Nanobody substitutions against Cmr5

A tyrosine on a helix near the target's C-terminus marks this site, an aromatic ring set between an arginine and a lysine. The target is Cmr5, a CRISPR type III-B/RAMP module-associated protein from Aquificae, and the binder is a nanobody (VHH). All structures and binding effects here are computed, and none is measured.

Target: MNSQKLDNIEALTSKIAFEIVSKIQESKDKTKLKNLIDKSLGILSNNGIYAYYVFIISQKEEAIQIFLDELEEIFNIAKPNDKEYSHQNREEYFQLLSENLHKLLFIKQLLEKTLIYARYHAKALGD

Starting nanobody: DVQLVESGGGLVQPGGSLRLSCAASGFTVSSHATGWFRQAPGKEREFIGAIDEGPGAIFYAISEKGRFTISRDNSKNTLYLQMNSLRPEDTAVYYCAKVSLDGLQGDNTKDYWGQGTLVTVSS

The predicted pose of the binder on its target:
Amino acid sequence: MNSQKLDNIEALTSKIAFEIVSKIQESKDKTKLKNLIDKSLGILSNNGIYAYYVFIISQKEEAIQIFLDELEEIFNIAKPNDKEYSHQNREEYFQLLSENLHKLLFIKQLLEKTLIYARYHAKALGD
Amino acid sequence: DVQLVESGGGLVQPGGSLRLSCAASGFTVSSHATGWFRQAPGKEREFIGAIDEGPGAIFYAISEKGRFTISRDNSKNTLYLQMNSLRPEDTAVYYCAKVSLDGLQGDNTKDYWGQGTLVTVSS
Repeated sequence: MNSQKLDNIEALTSKIAFEIVSKIQESKDKTKLKNLIDKSLGILSNNGIYAYYVFIISQKEEAIQIFLDELEEIFNIAKPNDKEYSHQNREEYFQLLSENLHKLLFIKQLLEKTLIYARYHAKALGD
Repeated sequence: DVQLVESGGGLVQPGGSLRLSCAASGFTVSSHATGWFRQAPGKEREFIGAIDEGPGAIFYAISEKGRFTISRDNSKNTLYLQMNSLRPEDTAVYYCAKVSLDGLQGDNTKDYWGQGTLVTVSS
């Protein structure tokens, strides 16, 4: 992996985080969705990416779209068994990802970074 | 009695550089996430960058990557923002903050903000 690809990945996580917060600010549920940034990051960090998935899929559709589908580009950096993440195969994607420790840890790190960026963007806006 | 005090703001010409300082008291900067934010006239406050606790991963907003550098001096309990290649659109009040990373634990969810220091970039 060359340094240009690594820089592009870093820029991607920062960009997606900004977009997530922008969508949250447009929502009628923005306070609840901002709190989900913190809650989901804690679950991810303490319990792993499958726990994150299970937590988010239990939420309302808007939260599922923001905290999973908006991250599609990140998930598709690592395609377990060449399976792309999509709206329609979420469960299969995460089951296959959980079977590949290297890809699992790599995606976990990128997702953590993305959520940390999102937290900072949300905290800048206050309330 | 957490307190953060920004200093080093002022008037600077486009293309210039400026170093801001944030003196912290009531907590140890290396034990908490700390960062820089700014608010331009008529705009929402925006994130610039932060240093995480411990060995200190650094996070930068994409718009400021390459021009701004965050550092800290643990012996002085101080956070720094080095700003290079300044542009008129960087004119803002700059804030440092102690940022909570855990929204599930009581008082640990509170963020603490400095009063800000004004940076004006103008010819």

Numbering runs sequentially along each chain, not by an antibody scheme. The tyrosine is target Y120, and its basic neighbours are R119 and K123. Each round modifies the template, meaning the best design so far.

Round 1. A50→M + F59→A, in CDR2. Binder A50 rests against target Y120, and F59 covers target I116, Y117 and Y120. The variant is expected to be a far weaker binder, and it has no reliable pose. Losing the ring may strip away hydrophobic contact, or methionine may crowd the tyrosine; the pair cannot separate these effects.

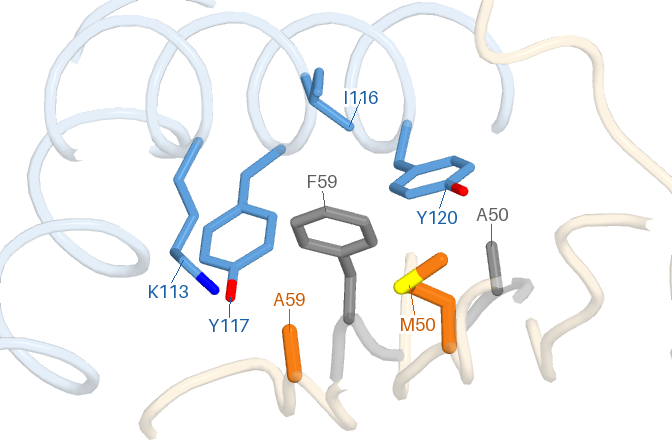
A50→M + F59→A near target K113, I116, Y117 and Y120, with old side chains gray, new ones orange and target residues blue. Each close-up shows one of several predicted models, with close polar atoms joined by dashes; some don't hold up in repeat predictions, and the text doesn't count them.

Round 2. S100→N alters a CDR3 residue whose backbone hydrogen-bonds to target K123. Predicted binding is about the same, so the template stays. The backbone of N100 bonds to target R119 instead, perhaps an even trade.

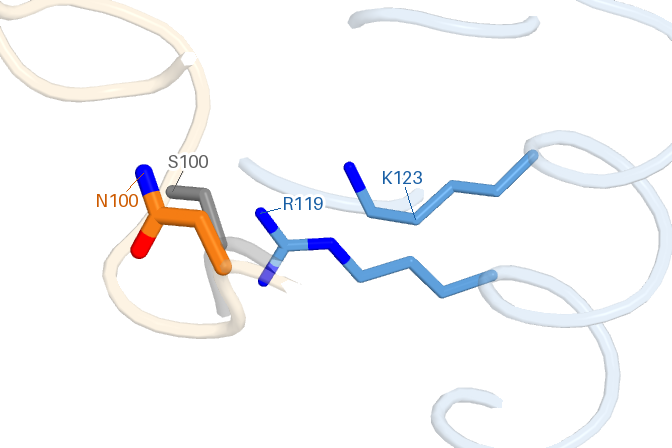
S100→N with target R119 and K123.

Round 3. D111→Q replaces the CDR3 aspartate that lies against target K123 and forms a salt bridge with it. A much weaker binder is expected, with no convincing placement on the target. Glutamine can hydrogen-bond but is neutral, which suggests that the charge pairing matters.

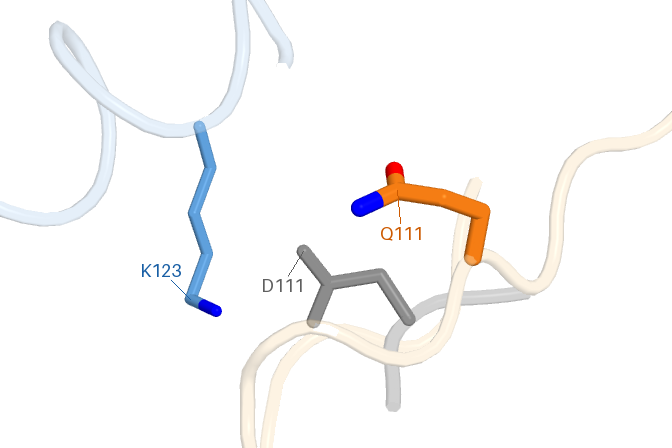
D111→Q beside target K123, with the variant laid onto the earlier design's pose.

Round 4. G103→D adds a side chain where CDR3 grazes target D38 and R119. Expected binding is essentially unchanged, and glycine stays. D103 finds no lasting partner. Elsewhere, binder K65 gains a salt bridge to target D7 and binder L104 meets target G42, without evident benefit.

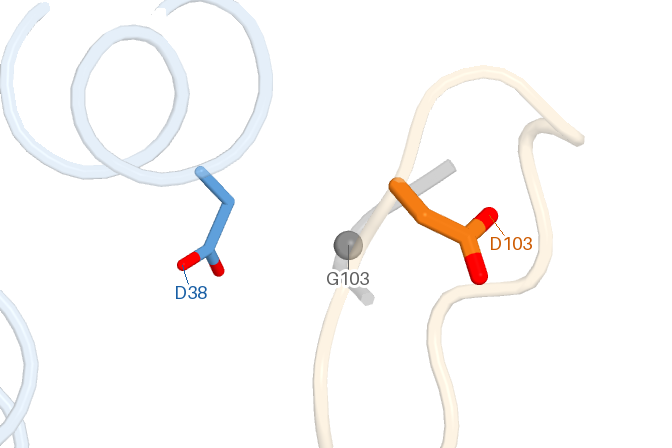
G103→D with target D38.

Round 5. A33→M changes a CDR1 residue in light contact with target Y120. This design is expected to bind far more weakly. No dependable pose emerges, possibly because a long side chain does not fit beside the ring.

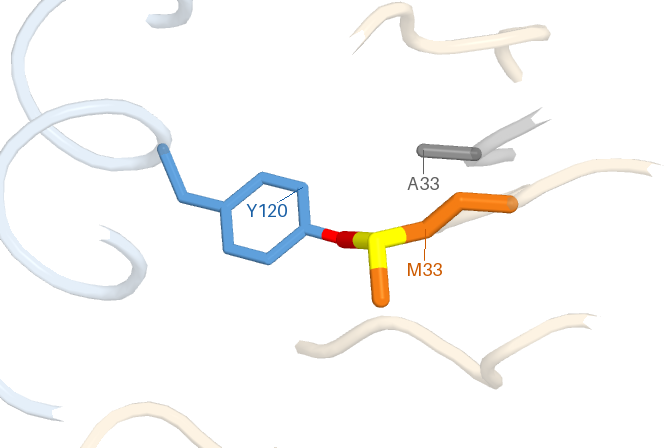
A33→M with target Y120.

Round 6. S100→Q + L101→Q, in CDR3. The S100 backbone bonds to target K123, while L101 leans on target R119 and Y120 and makes a backbone hydrogen bond to R119. The variant is expected to be a comparable binder and is not kept. Q100 retains its bond, and Q101 only rests against R119. Binder D52 gains a hydrogen bond to Y120 as binder F59 leaves that ring, so gains and losses may cancel.

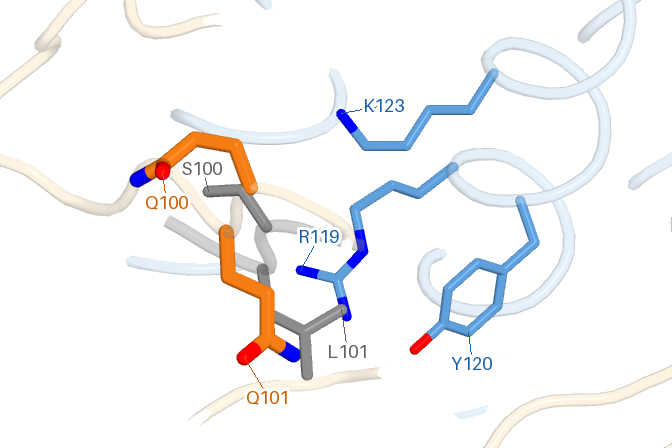
S100→Q + L101→Q with target R119, Y120 and K123.

Round 7. A33→T replaces the CDR1 alanine that brushes target Y120. The result is expected to be a stronger binder and becomes the template. T33 still only brushes the ring. Binder F47 and I62 lose contact with target H121 and A11, respectively, and binder L101 loses its backbone bond to target R119. These contacts do not explain the gain.

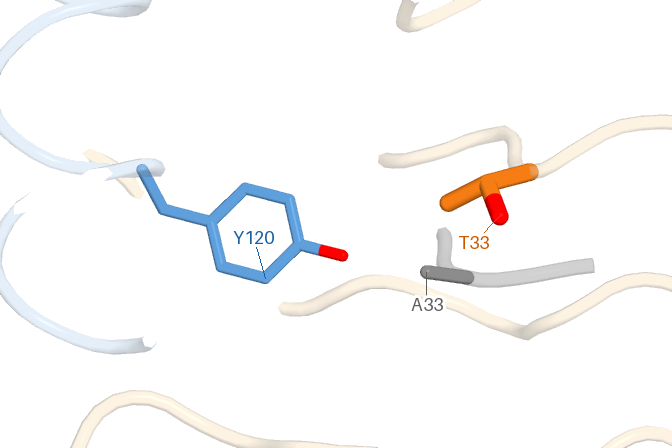
A33→T with target Y120.

Round 8. S100→N is made on the T33 template, where the serine's backbone still bonds to target K123. Now a weaker binder is expected. N100 keeps that bond, so the cause is unclear, but the contrast with round 2 suggests that a substitution's effect depends on its background.

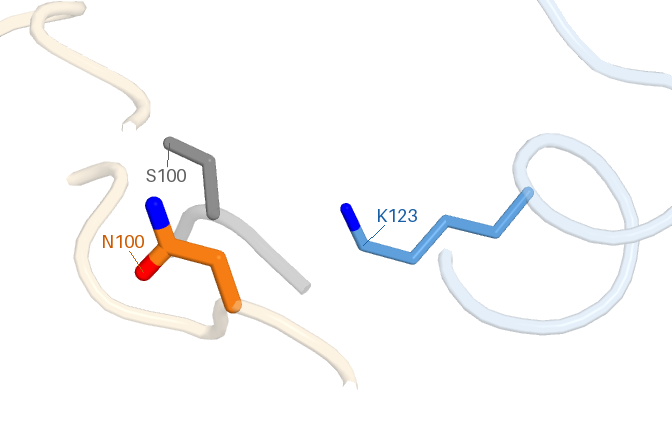
S100→N with target K123.

Round 9. L101→E + L104→T, in CDR3. L101 sits against target R119, and L104 skims target K39. The pair is expected to give a far weaker binder, and no trustworthy pose results. Although glutamate could pair with arginine, it may lose nonpolar contact or come too near target D38. The threonine may also contribute.

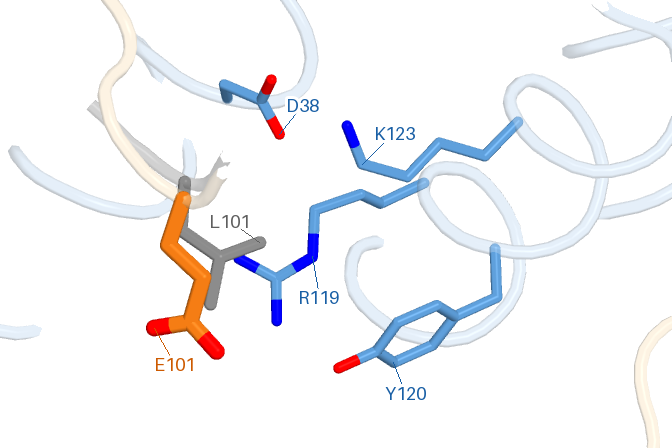
L101→E with target D38, R119, Y120 and K123.

Round 10. S100→N + G103→D, in CDR3. The serine bonds through its backbone to target K123, and the glycine lightly touches target D38 and K39. Predicted binding is much weaker, without a credible pose. N100 alone is already unfavourable on this template, and an aspartate near D38 may add repulsion or loop strain.

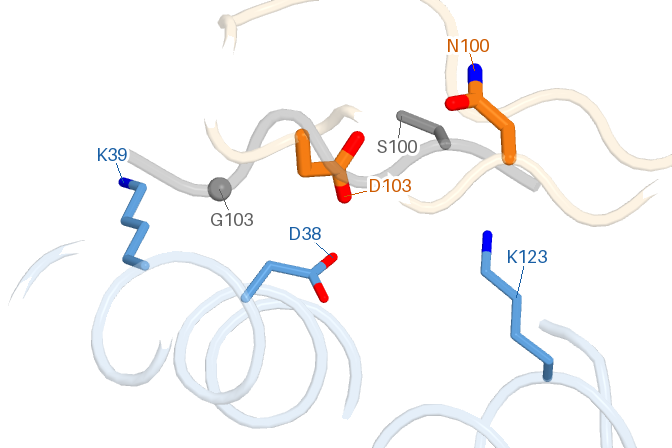
S100→N + G103→D with target D38, K39 and K123.

Round 11. V99→D + S100→H changes CDR3 residues that both meet target K123, the valine by packing and the serine through its backbone. The variant is expected to be a far weaker binder and cannot be placed with confidence. Lost nonpolar contact or the bulk of histidine could be responsible.

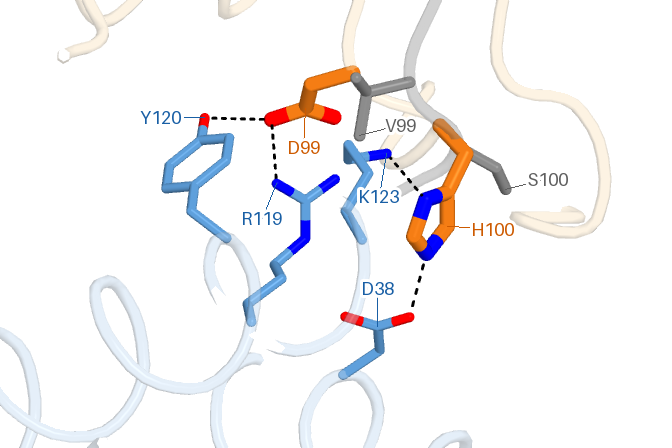
V99→D + S100→H with target D38, R119, Y120 and K123.

Round 12. V99→E replaces only the valine lying against target K123. A far weaker binder is again expected, with no settled pose. Lysine has a long hydrocarbon stem beneath its charge, and this position probably needs a nonpolar partner for that stem more than an acid.

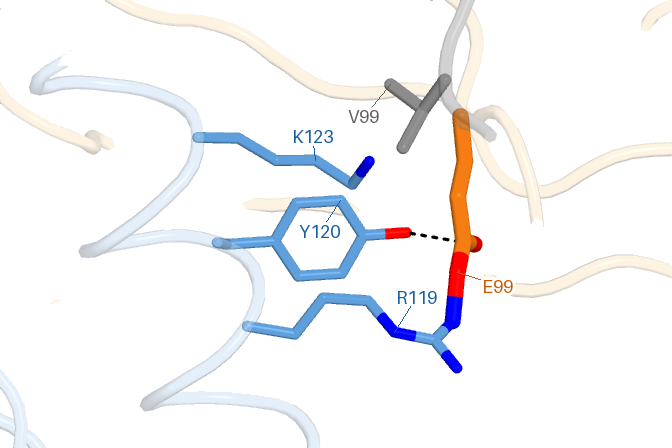
V99→E with target R119, Y120 and K123.

Round 13. T33→D swaps the CDR1 threonine that grazes target Y120. The design is expected to be a weaker binder, so threonine stays. D33 grazes the ring too, while binder F47, I62 and V99 gain contact with target H121, A11 and Y120, respectively. The cost of partly burying a charge may outweigh the added packing.

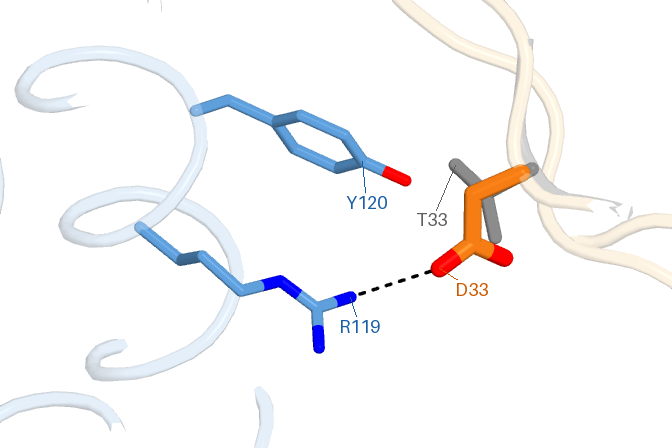
T33→D near target R119 and Y120, with the old binder laid onto the new pose.

Round 14. L104→S + Q105→G, in CDR3. L104 only skims target K39, and Q105 has no consistent partner. Together they are expected to make a stronger binder, and both join T33 in the template. S104 lightly touches target N35 and K39, and G105 brushes N35. Such faint contacts explain little; shedding an exposed leucine or freeing the loop may help.

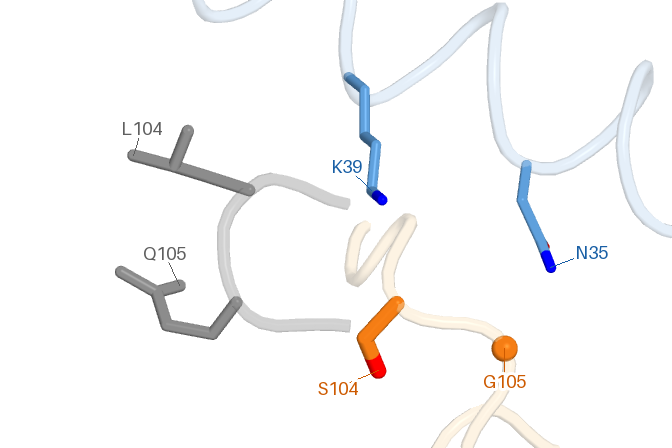
L104→S + Q105→G near target N35 and K39, with the old binder laid onto the new pose.

Round 15. D102→H + G105→Y, in CDR3. Both old residues just reach target N35, and D102 also grazes target D38. Expected binding hardly moves, and the template stands. H102 keeps the same light contacts, Y105 finds no steady partner, and binder R45 stops resting against target A124. The larger side chains apparently add no useful surface.

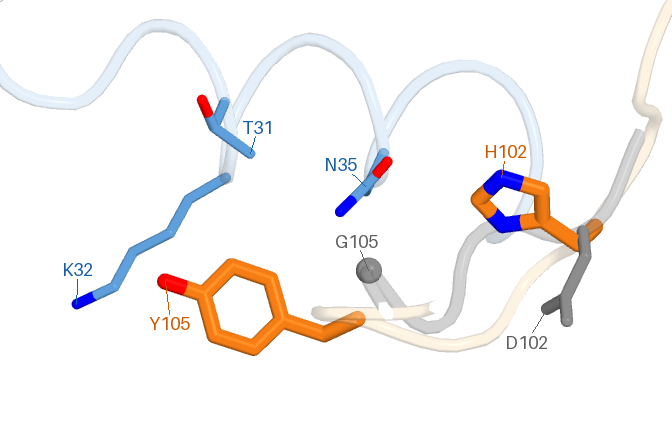
D102→H + G105→Y with target T31, K32 and N35.

Round 16. L101→I + G103→E, in CDR3. L101 lies against target R119, and G103 brushes target N35, D38 and K39. This variant is expected to be a stronger binder and is adopted. I101 keeps the R119 contact, while E103 settles against target D38 and G42 and forms a salt bridge with R119. Binder T33 now packs against target Y120, binder I62 meets target Y117, and the backbone of binder D102 bonds to D38. Glutamate may reach an arginine that the shorter aspartate cannot, though neither substitution is tested alone.

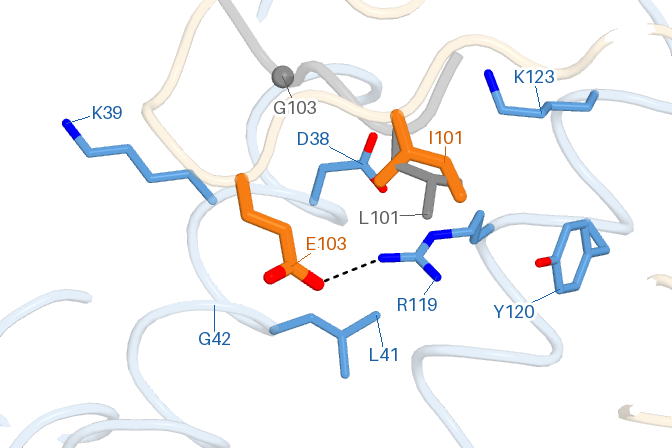
L101→I + G103→E near target D38, K39, G42 and R119, with the old binder laid onto the new pose.

The round 16 design is the best overall and is expected to be a far stronger binder than the start, with a confidently modelled interface. It carries A33→T + L101→I + G103→E + L104→S + Q105→G.

Final nanobody: DVQLVESGGGLVQPGGSLRLSCAASGFTVSSHTTGWFRQAPGKEREFIGAIDEGPGAIFYAISEKGRFTISRDNSKNTLYLQMNSLRPEDTAVYYCAKVSIDESGGDNTKDYWGQGTLVTVSS

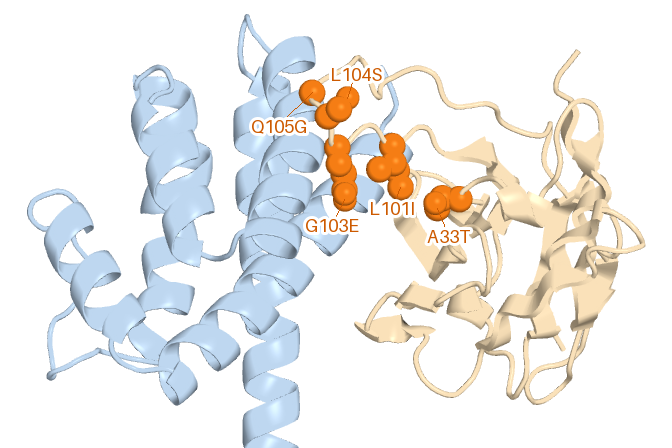
The whole final complex, with the target pale blue, the binder pale orange and side chains that differ from the start as orange spheres.

The predictions favour a binder that surrounds target Y120 with aromatic F47 and F59 and small A50 and T33. At target K123, they favour nonpolar V99 and W113, a backbone bond from S100 and the negative charge of D111. Target R119 appears to suit a similar pairing, with aliphatic I101 alongside it and a long acid, E103, meeting its charge.

Around this core, binder F37, R45 and E44 cover target A124 and L125, and binder K65 pairs with target E10. Binder D102 and N108 hydrogen-bond to the helix carrying target D38, and small residues are favoured, as a pair, at binder positions 104 and 105.

The predictions argue against neutralising binder D111, placing an acid at 99, or putting methionine or aspartate at 33. Asparagine at 100 is unfavourable once T33 is present, and A50→M + F59→A and L101→E + L104→T are best avoided as pairs. Despite the site's basic residues, an added acid seems favoured only where it can reach a positive charge without displacing nonpolar packing.